Antibody Fv design against a Rhodococcus protein activator

This site on the protein activator from Rhodococcus poses a problem of mixed chemistry. Leucines and aromatic rings are spread over loops, helices and strands, with arginine and polar backbone groups among them, and a binder has to accommodate both kinds of surface. All structures and binding outcomes here are computational estimates, and none has been measured.

Target sequence: MTLNLPSRTRTFTTVAAAVAIAGATLGAGSAAAATISPANTAFTAPGTIVVTTPASFGVPVSCSITLSGSTSADGSSASITDAKISGSNRLCGLPQLKNLPWTLTPTSSTTGEVSNVGFSLLGYNCGPATLAGSFDNMTNTLTSSNQPMSGNCTVNSLSVQPNPAFTLS

Starting antibody Fv: VH: QVQLQETGGGLVQPGGSMKISCVTSGFTLSDYDMSWVRQSPGKGLEWVAEIESKAEGGTTYYAPSVKGRFTVSRDDSQNMVYLQMNNLRAEDTGIYYCAQLDSILRMFLYWGQGTTVTVSS VL: DIVLTQTPLTLPVSPGQRATISCRASQSIVKDKINYLNWYQQKPGQPPKLLVHAAFVLLSGVPARFSGSGSGTDFTLTIHPVEPEDFATYYCQQSYTISLTFGGGTKLEIK

Here is the predicted structure of the unmutated complex.
């Protein structure tokens, strides 16, 4: 029997209160949600990521990353379906991504969030987490810094450039 | 800083009993798995017992050589880990280390200085 | 239980030279690309000290002259160049199974 590892899965019970809200027209006159253009478009986004996890005993690990995905039909979000991670540090070849696809949602013309992000490295689980970031339309650069994740993990920095270029509005 | 200090070792006759203790500081004991490892010239390093963190249910595991004779326990409020050793044998002689065990890759992160248990007539 | 066989039992080297210590497992200790193999250093009168986990990852503060390699059943710890403070006994340890086991040790001695 080669699977003699102890069962160390921690169970977190989250009680979600469902609030039923009576139908109302409160959305009338709301400001338009931020969007990503081009809509309905496949993209890649190469760049760099630096993470700190228990696997490296608090030493930041710098890797190359290329995100892949597509923007939604109305540009309200982007689905990140894969991330290819590499680099000279051997730890860059070992992450296992979790909770894909991740959803990138613009929150303004210069900000956005990636929801439900998770990965493991050497068995240490990071996430799920929502990662906040900034987007610079002038440089076509999505950045994030010092984003905490459950599992004693941190995304110290992320910098990627979508191709084709994004414009947030 | 993490500190582990074992106490309670000494001389005991075969068939006898002994309880050794580990005083911990510098970390929240209830969050960590803890282990006993012994060392002797004849057998080298030998894992003896493990007790999981409170969050993992406090499950205990034992090496086959000690199962049924040894009992590991913890008192997180007192920062203590214990090893009750019954029906001791000459081959149980050695230095007993308390160690903090990583729950994922199960390596021994921090070790105490050890306490010597001698089982001899 | 998984038996770990370390070779050599004693390894005489001079400071400045390369030391290579082998650990062979009686069965594969790899799962999902993770090698469940750790290395410890022990000096006389002291407890063991963790150096390497997952076959190759050095703990913070471990000098870069240490490196771990290998996969599956065959693993090595390399020290280059050997420094005077490195003369000690080195142990491998597997954590693939619930029953944790250690190698018999390799004593690195001054030549």
């Amino acid at each position: 029997m080669t699977l003699n590892l102890p069962s160390r899965t921690r169970t977190f019970t989250t009680v979600a209160a469902a609030v039923a809200i009576a139908g109302a027209t409160l959305g009338a006159g709301s400001a338009a949600a931020a969007t990503i253009s081009p809509a309905n478009t496949a993209f890649t986004a190469p760049g760099t990521i630096v993470v700190t996890t228990p696997a490296s005993f608090g030493v930041p690990v710098s890797c190359s990353i290329t995100l892949s995905g597509s923007t939604s039909a109305d540009g309200s979000s982007a689905s990140i379906t894969d991330a290819k991670i590499s680099g000279s540090n051997r730890l860059c070849g070992l992450p296992q991504l979790k909770n894909l696809p991740w959803t990138l949602t613009p929150t303004s013309s210069t900000t956005g969030e990636v929801s439900n992000v998770g990965f493991s490295l050497l068995g240490y689980n990071c996430g799920p987490a929502t990662l906040a970031g900034s987007f610079d339309n002038m440089t076509n650069t999505l950045t994030s810094s010092n984003q905490p994740m459950s599992g004693n993990c941190t995304v110290n920095s992320l910098s990627v450039q979508p191709n084709p270029a994004f414009t947030l509005s | 800083q993490v500190q582990l200090q074992e106490t309670g070792g000494g001389l005991v006759q075969p068939g006898g009993s002994m309880k050794i203790s580990c005083v911990t500081s510098g970390f929240t004991l209830s969050d960590y798995d803890m282990s006993w490892v012994r060392q002797s010239p004849g057998k080298g390093l030998e894992w003896v017992a493990e007790i999981e963190s409170k969050a993992e249910g406090g499950t205990t595991y034992y090496a086959p050589s000690v199962k049924g004779r040894f009992t590991v326990s913890r008192d997180d409020s007192q920062n203590m880990v214990y090893l009750q050793m019954n029906n001791l044998r000459a081959e149980d002689t050695g230095i007993y280390y308390c160690a903090q065990l990583d729950s994922i890759l199960r390596m021994f992160l921090y070790w105490g200085q050890g306490t010597t248990v001698t089982v001899s007539s | 239980d998984i038996v770990l066989t370390q070779t050599p039992l004693t390894l005489p080297v001079s400071p400045g030279q390369r030391a290579t210590i082998s650990c062979r497992a009686s069965q594969s200790i790899v799962k999902d690309k993770i090698n469940y193999l750790n290395w410890y250093q022990q000096k006389p009168g002291q407890p063991p000290k963790l150096l390497v986990h997952a076959a190759f990852v050095l703990l913070s503060g471990v000098p870069a002259r240490f490196s771990g390699s290998g996969s599956g059943t065959d693993f090595t710890l390399t020290i280059h160049p050997v420094e005077p403070e490195d003369f000690a006994t080195y142990y491998c340890q597997q954590s693939y199974t619930i029953s944790l086991t250690f190698g018999g040790g390799t004593k690195l001695e001054i030549k």

Numbering runs sequentially along each chain and follows no antibody scheme. Each variant is built on and compared with the reference, the best design so far, which is initially the starting Fv.

The first variant combines light F56Y and S95E. Light Phe56, in CDR-L2, lies against target Arg90, Leu91 and Leu94, while light Ser95, in CDR-L3, grazes target Leu5. The pair is predicted to be very damaging and is dropped. No reliable binding pose emerges, so contacts cannot tell whether the added hydroxyl or the added charge is responsible.

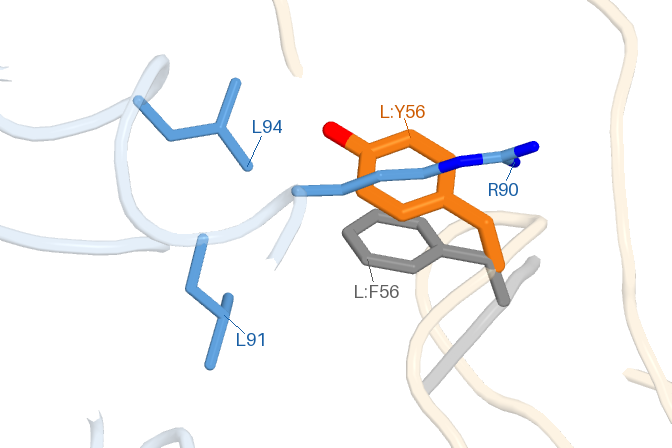
Light F56Y is shown with the old side chain in gray, the new one in orange, and target Arg90, Leu91 and Leu94 in blue. Here and below, any dashes link polar atoms that lie close in one sampled model; some don't hold up in repeat predictions, and the text doesn't count them.

Light L58I and S60P both alter CDR-L2. Light Leu58 has no consistent target contact, and light Ser60 only brushes target Phe57 and Val59. The modelled interaction gets stronger, and this becomes the reference. Light Pro60 rests on both target residues, while light Ile58 stays out of steady contact. The proline ring plausibly suits this nonpolar patch better than a hydroxyl, though the mutations are not tested separately. The pose also shifts, and heavy Glu50 and Glu52 lose their salt bridges to target Arg8.

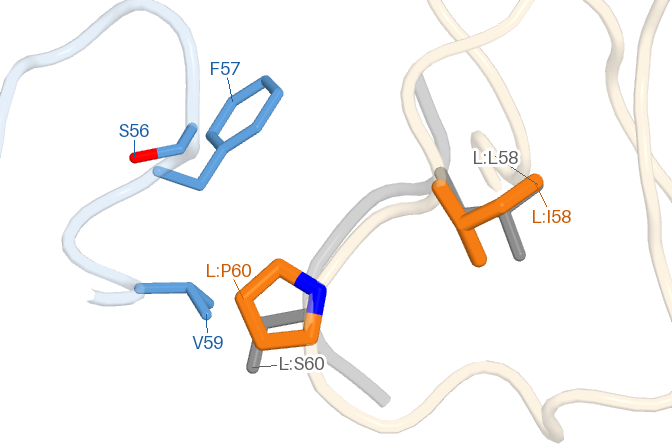
Light S60P and L58I are shown with target Ser56, Phe57 and Val59.

Light I34V shortens a CDR-L1 residue that touches target Leu122, and light V57K replaces a CDR-L2 valine that touches target Leu91. Together they are predicted to impair binding severely, and the reference stands. The variant has no dependable pose. A charge among leucines and a smaller nonpolar side chain could each be costly.

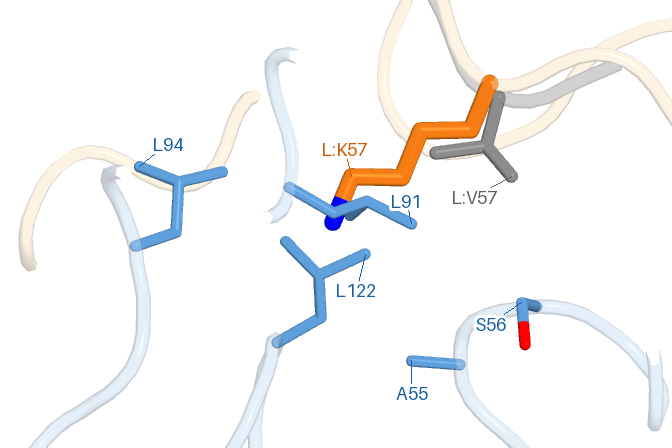
Light V57K, overlaid on the reference pose, is shown with target Ala55, Leu91, Leu94 and Leu122.

In CDR-H3, heavy I104L and L105M change neighbours that share target Tyr124, with heavy Ile104 also touching target Gly123 and heavy Leu105 touching target Leu122. The modelled interaction gets weaker, so neither is kept. In a shifted pose, heavy Leu104 retains both contacts, but heavy Met105 loses target Leu122. The two salt bridges to target Arg8 return, although heavy Arg106 also brings a like charge near it. Restoring those bridges is apparently not enough.

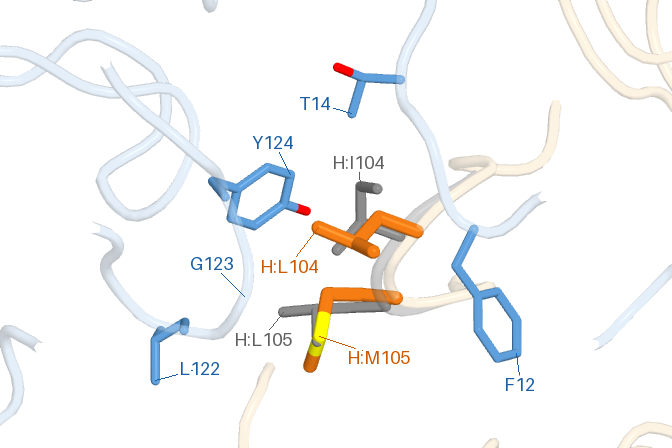
Heavy I104L and L105M are shown with target Leu122, Gly123 and Tyr124, with the reference overlaid on the new pose.

Heavy D102S comes with light F56L. Heavy Asp102, in CDR-H3, lies against target Tyr124 and hydrogen bonds to it, and light Phe56 covers target Arg90, Leu91 and Leu94. The combination is predicted to be strongly deleterious and is discarded. Heavy Ser102 has no steady contact, and light Leu56 only skims target Arg90 and Leu94. The pose moves, and other losses include the hydrogen bond from light His53 to the backbone of target Ala55. Two anchors probably loosen at once.

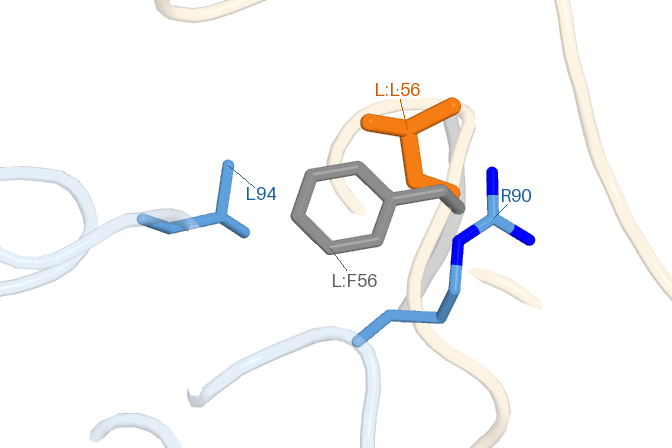
Light F56L is shown with target Arg90 and Leu94, with the reference overlaid on the new pose.

Light H53F and A54T sit where the framework meets CDR-L2. Light His53 makes that backbone hydrogen bond and touches target Phe57, and light Ala54 touches target Leu122. This variant is predicted to impair binding and is set aside. Both nonpolar contacts survive, but phenylalanine cannot supply the hydrogen bond, and the shifted pose separates light Phe56 from target Leu91. The missing bond or the bulkier threonine may be the cause.

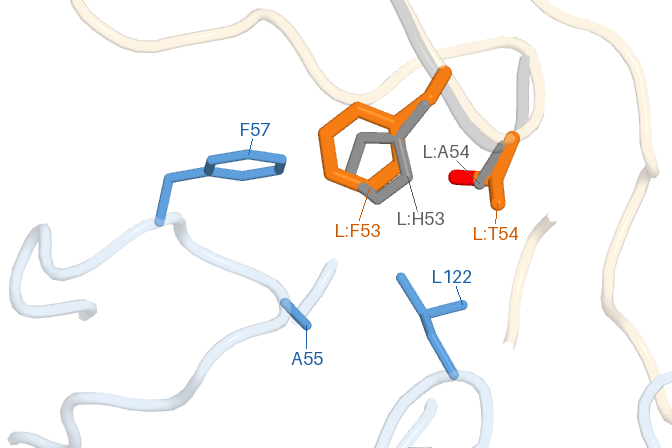
Light H53F and A54T are shown with target Ala55, Phe57 and Leu122, with the reference overlaid on the new pose.

In CDR-L1, light K33S and I34L replace residues that lean on target Leu94 and Leu122, respectively. The modelled interaction gets much weaker, leaving the reference unchanged. Without a trustworthy pose the reason is uncertain, but serine lacks lysine's long aliphatic stem, and leucine branches differently from isoleucine.

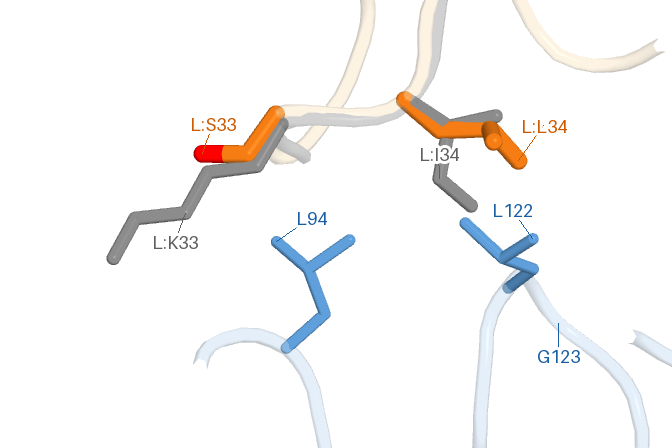
Light K33S and I34L, overlaid on the reference pose, are shown with target Leu94, Leu122 and Gly123.

Another variant pairs light F56Y with V57T. Light Phe56 spans target Arg90, Leu91 and Leu94, and light Val57 also meets target Leu91. The pair is predicted to be highly damaging and is not kept. As the pose shifts, light Tyr56 holds only target Arg90, and light Thr57 makes glancing contact with target Ala55, Leu91 and Leu122. Hydroxyls probably suit this leucine surface poorly, since burying them without a partner costs hydration.

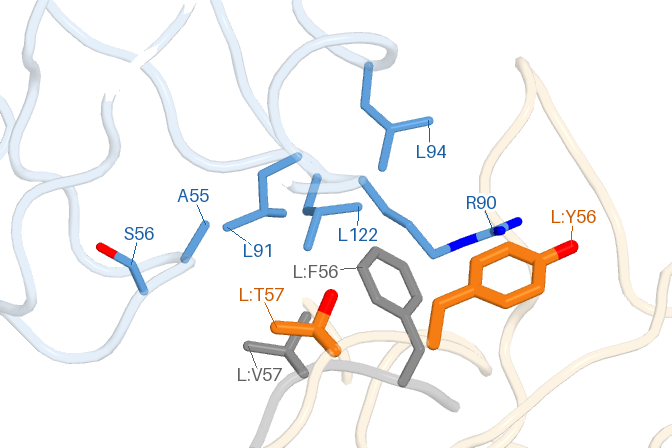
Light F56Y and V57T are shown with target Ala55, Arg90, Leu91, Leu94 and Leu122.

Heavy Y32T changes a CDR-H1 residue with no steady target contact, and heavy I104V trims the side chain lying on target Gly123 and Tyr124. The variant is predicted to be beneficial and becomes the reference. Heavy Val104 keeps both contacts, heavy Thr32 gains none, and a shift in pose takes heavy Leu105 off target Leu122. The contacts do not explain the gain or assign it to either mutation.

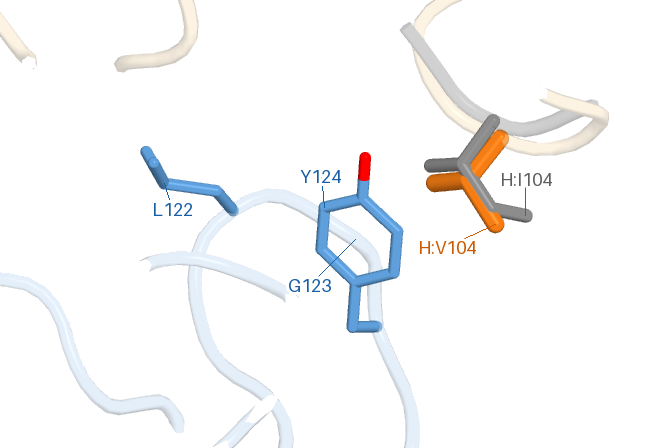
Heavy I104V is shown with target Leu122, Gly123 and Tyr124.

Light L59R, on its own, replaces a CDR-L2 leucine that rests on target Phe57. It is predicted to improve binding and is carried forward. Light Arg59 keeps the contact, and framework light Leu50 now reaches the same ring. Arginine can lay its stem or flat guanidinium against an aromatic ring while keeping its charge solvated, which may allow a closer fit here.

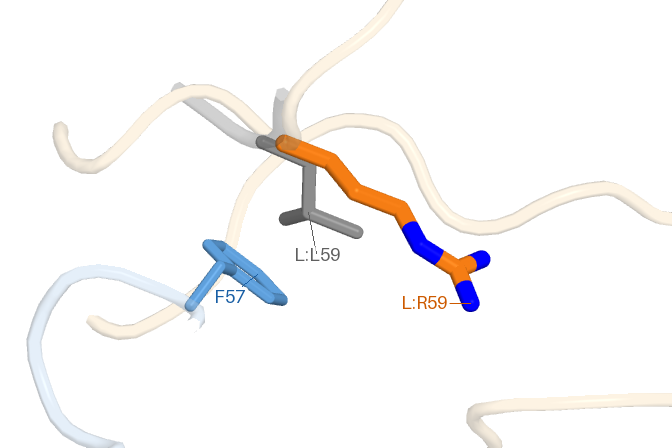
Light L59R is shown with target Phe57.

Heavy V104P is tried with light I58E. Heavy Val104 contacts target Gly123 and Tyr124, and light Ile58 now grazes target Phe57. The modelled interaction gets weaker, and the reference stays. Both new residues keep those contacts, and others appear, including a hydrogen bond from heavy Glu56 to the backbone of target Thr11. The contacts therefore leave the loss unexplained, though proline may strain the loop or glutamate may sit poorly near the ring.

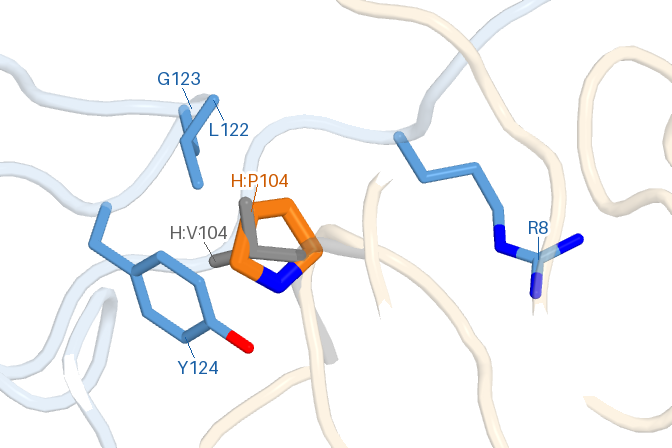
Heavy V104P is shown with target Arg8, Leu122, Gly123 and Tyr124, with the reference overlaid on the new pose.

Heavy L109V shortens a CDR-H3 residue that just reaches target Phe57, while light F56R replaces the ring on target Arg90, Leu91 and Leu94. This is predicted to be severely deleterious and is discarded. No reliable pose is found. A positive charge beside target Arg90 and two leucines is a likely liability, though it is not tested alone.

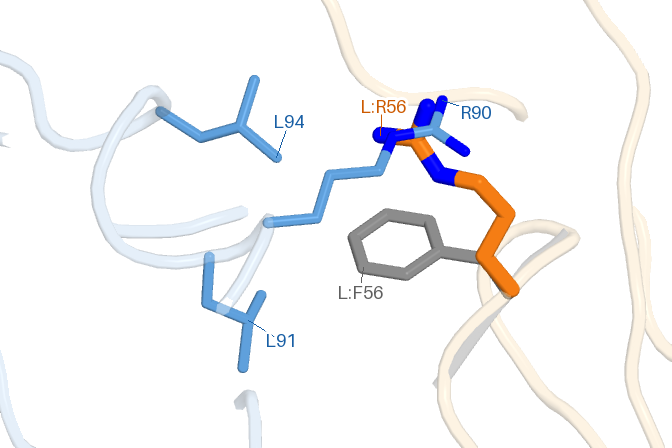
Light F56R, overlaid on the reference pose, is shown with target Arg90, Leu91 and Leu94.

Heavy D102T and L109F change the aspartate that hydrogen bonds to target Tyr124 and the leucine that brushes target Phe57. The pair is predicted to impair binding, and neither is retained. Heavy Phe109 makes fuller contact with target Phe57, but heavy Thr102 loses the hydrogen bond and hardly reaches target Tyr124. The extra packing seems not to repay that loss.

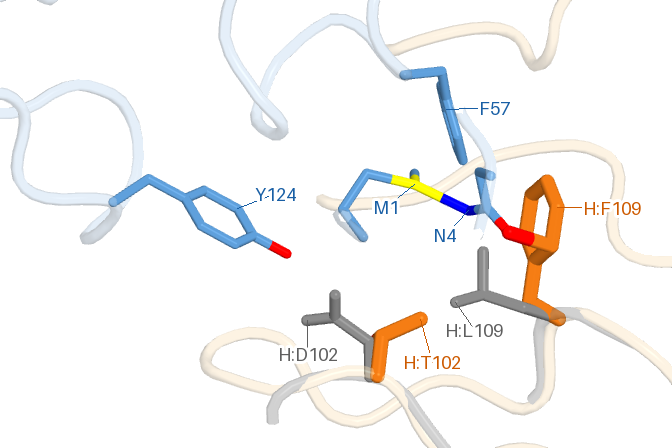
Heavy D102T and L109F are shown with target Met1, Asn4, Phe57 and Tyr124.

Light V57Y enlarges a valine that, in the current reference, touches target Phe57. The modelled interaction gets far weaker, and the mutation is dropped. In a shifted pose, light Tyr57 lies on target Arg90, Leu91, Leu94 and Leu122, while light Phe56 loses target Leu91 and Leu94. The new ring appears to displace its neighbour from the patch.

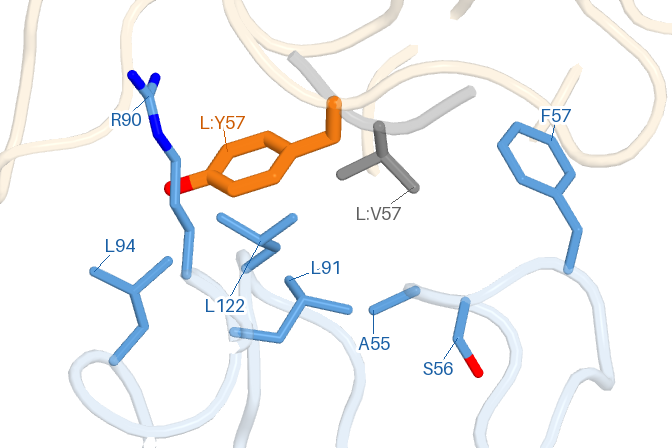
Light V57Y is shown with target Phe57, Arg90, Leu91, Leu94 and Leu122.

The best design carries heavy Y32T and I104V with light L58I, L59R and S60P. It is predicted to bind far better than the start, and its interface is modelled with confidence.

Final antibody Fv: VH: QVQLQETGGGLVQPGGSMKISCVTSGFTLSDTDMSWVRQSPGKGLEWVAEIESKAEGGTTYYAPSVKGRFTVSRDDSQNMVYLQMNNLRAEDTGIYYCAQLDSVLRMFLYWGQGTTVTVSS VL: DIVLTQTPLTLPVSPGQRATISCRASQSIVKDKINYLNWYQQKPGQPPKLLVHAAFVIRPGVPARFSGSGSGTDFTLTIHPVEPEDFATYYCQQSYTISLTFGGGTKLEIK

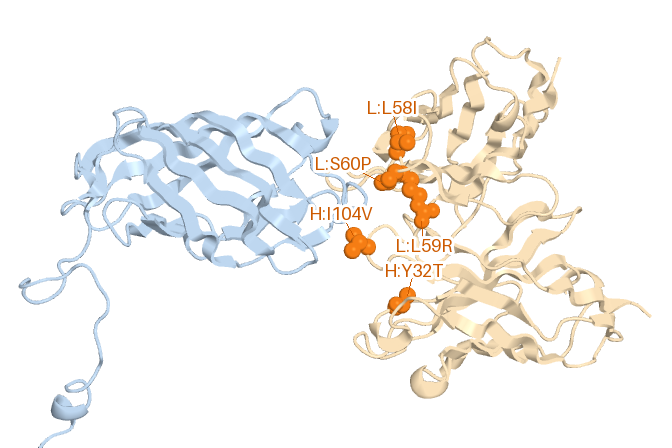
The final complex is shown with the target in pale blue, the binder in pale orange, and side chains that differ from the start as orange spheres.

The predictions favor a close nonpolar fit supported by hydrogen bonds. On the leucine patch beside target Arg90, they favor phenylalanine at light 56, with a small nonpolar valine next to it at light 57. Light Lys33 covers target Leu94, and light Ile34 and Ala54 cover target Leu122. Around target Phe57, they favor proline at light 60 and arginine at light 59, alongside light Leu50 and heavy Met107. At target Gly123 and Tyr124, they favor compact branched side chains, as in heavy Val104 and Leu105.

They also favor keeping heavy Asp102 bonded to target Tyr124 and light His53 bonded to the backbone of target Ala55, whereas salt bridges to target Arg8 appear dispensable. The changes to avoid, judged mostly from paired mutations, are added polarity or charge at light 56 and 57, a large ring at light 57, reshaping light 33 and 34, and trading either hydrogen bond for more nonpolar surface.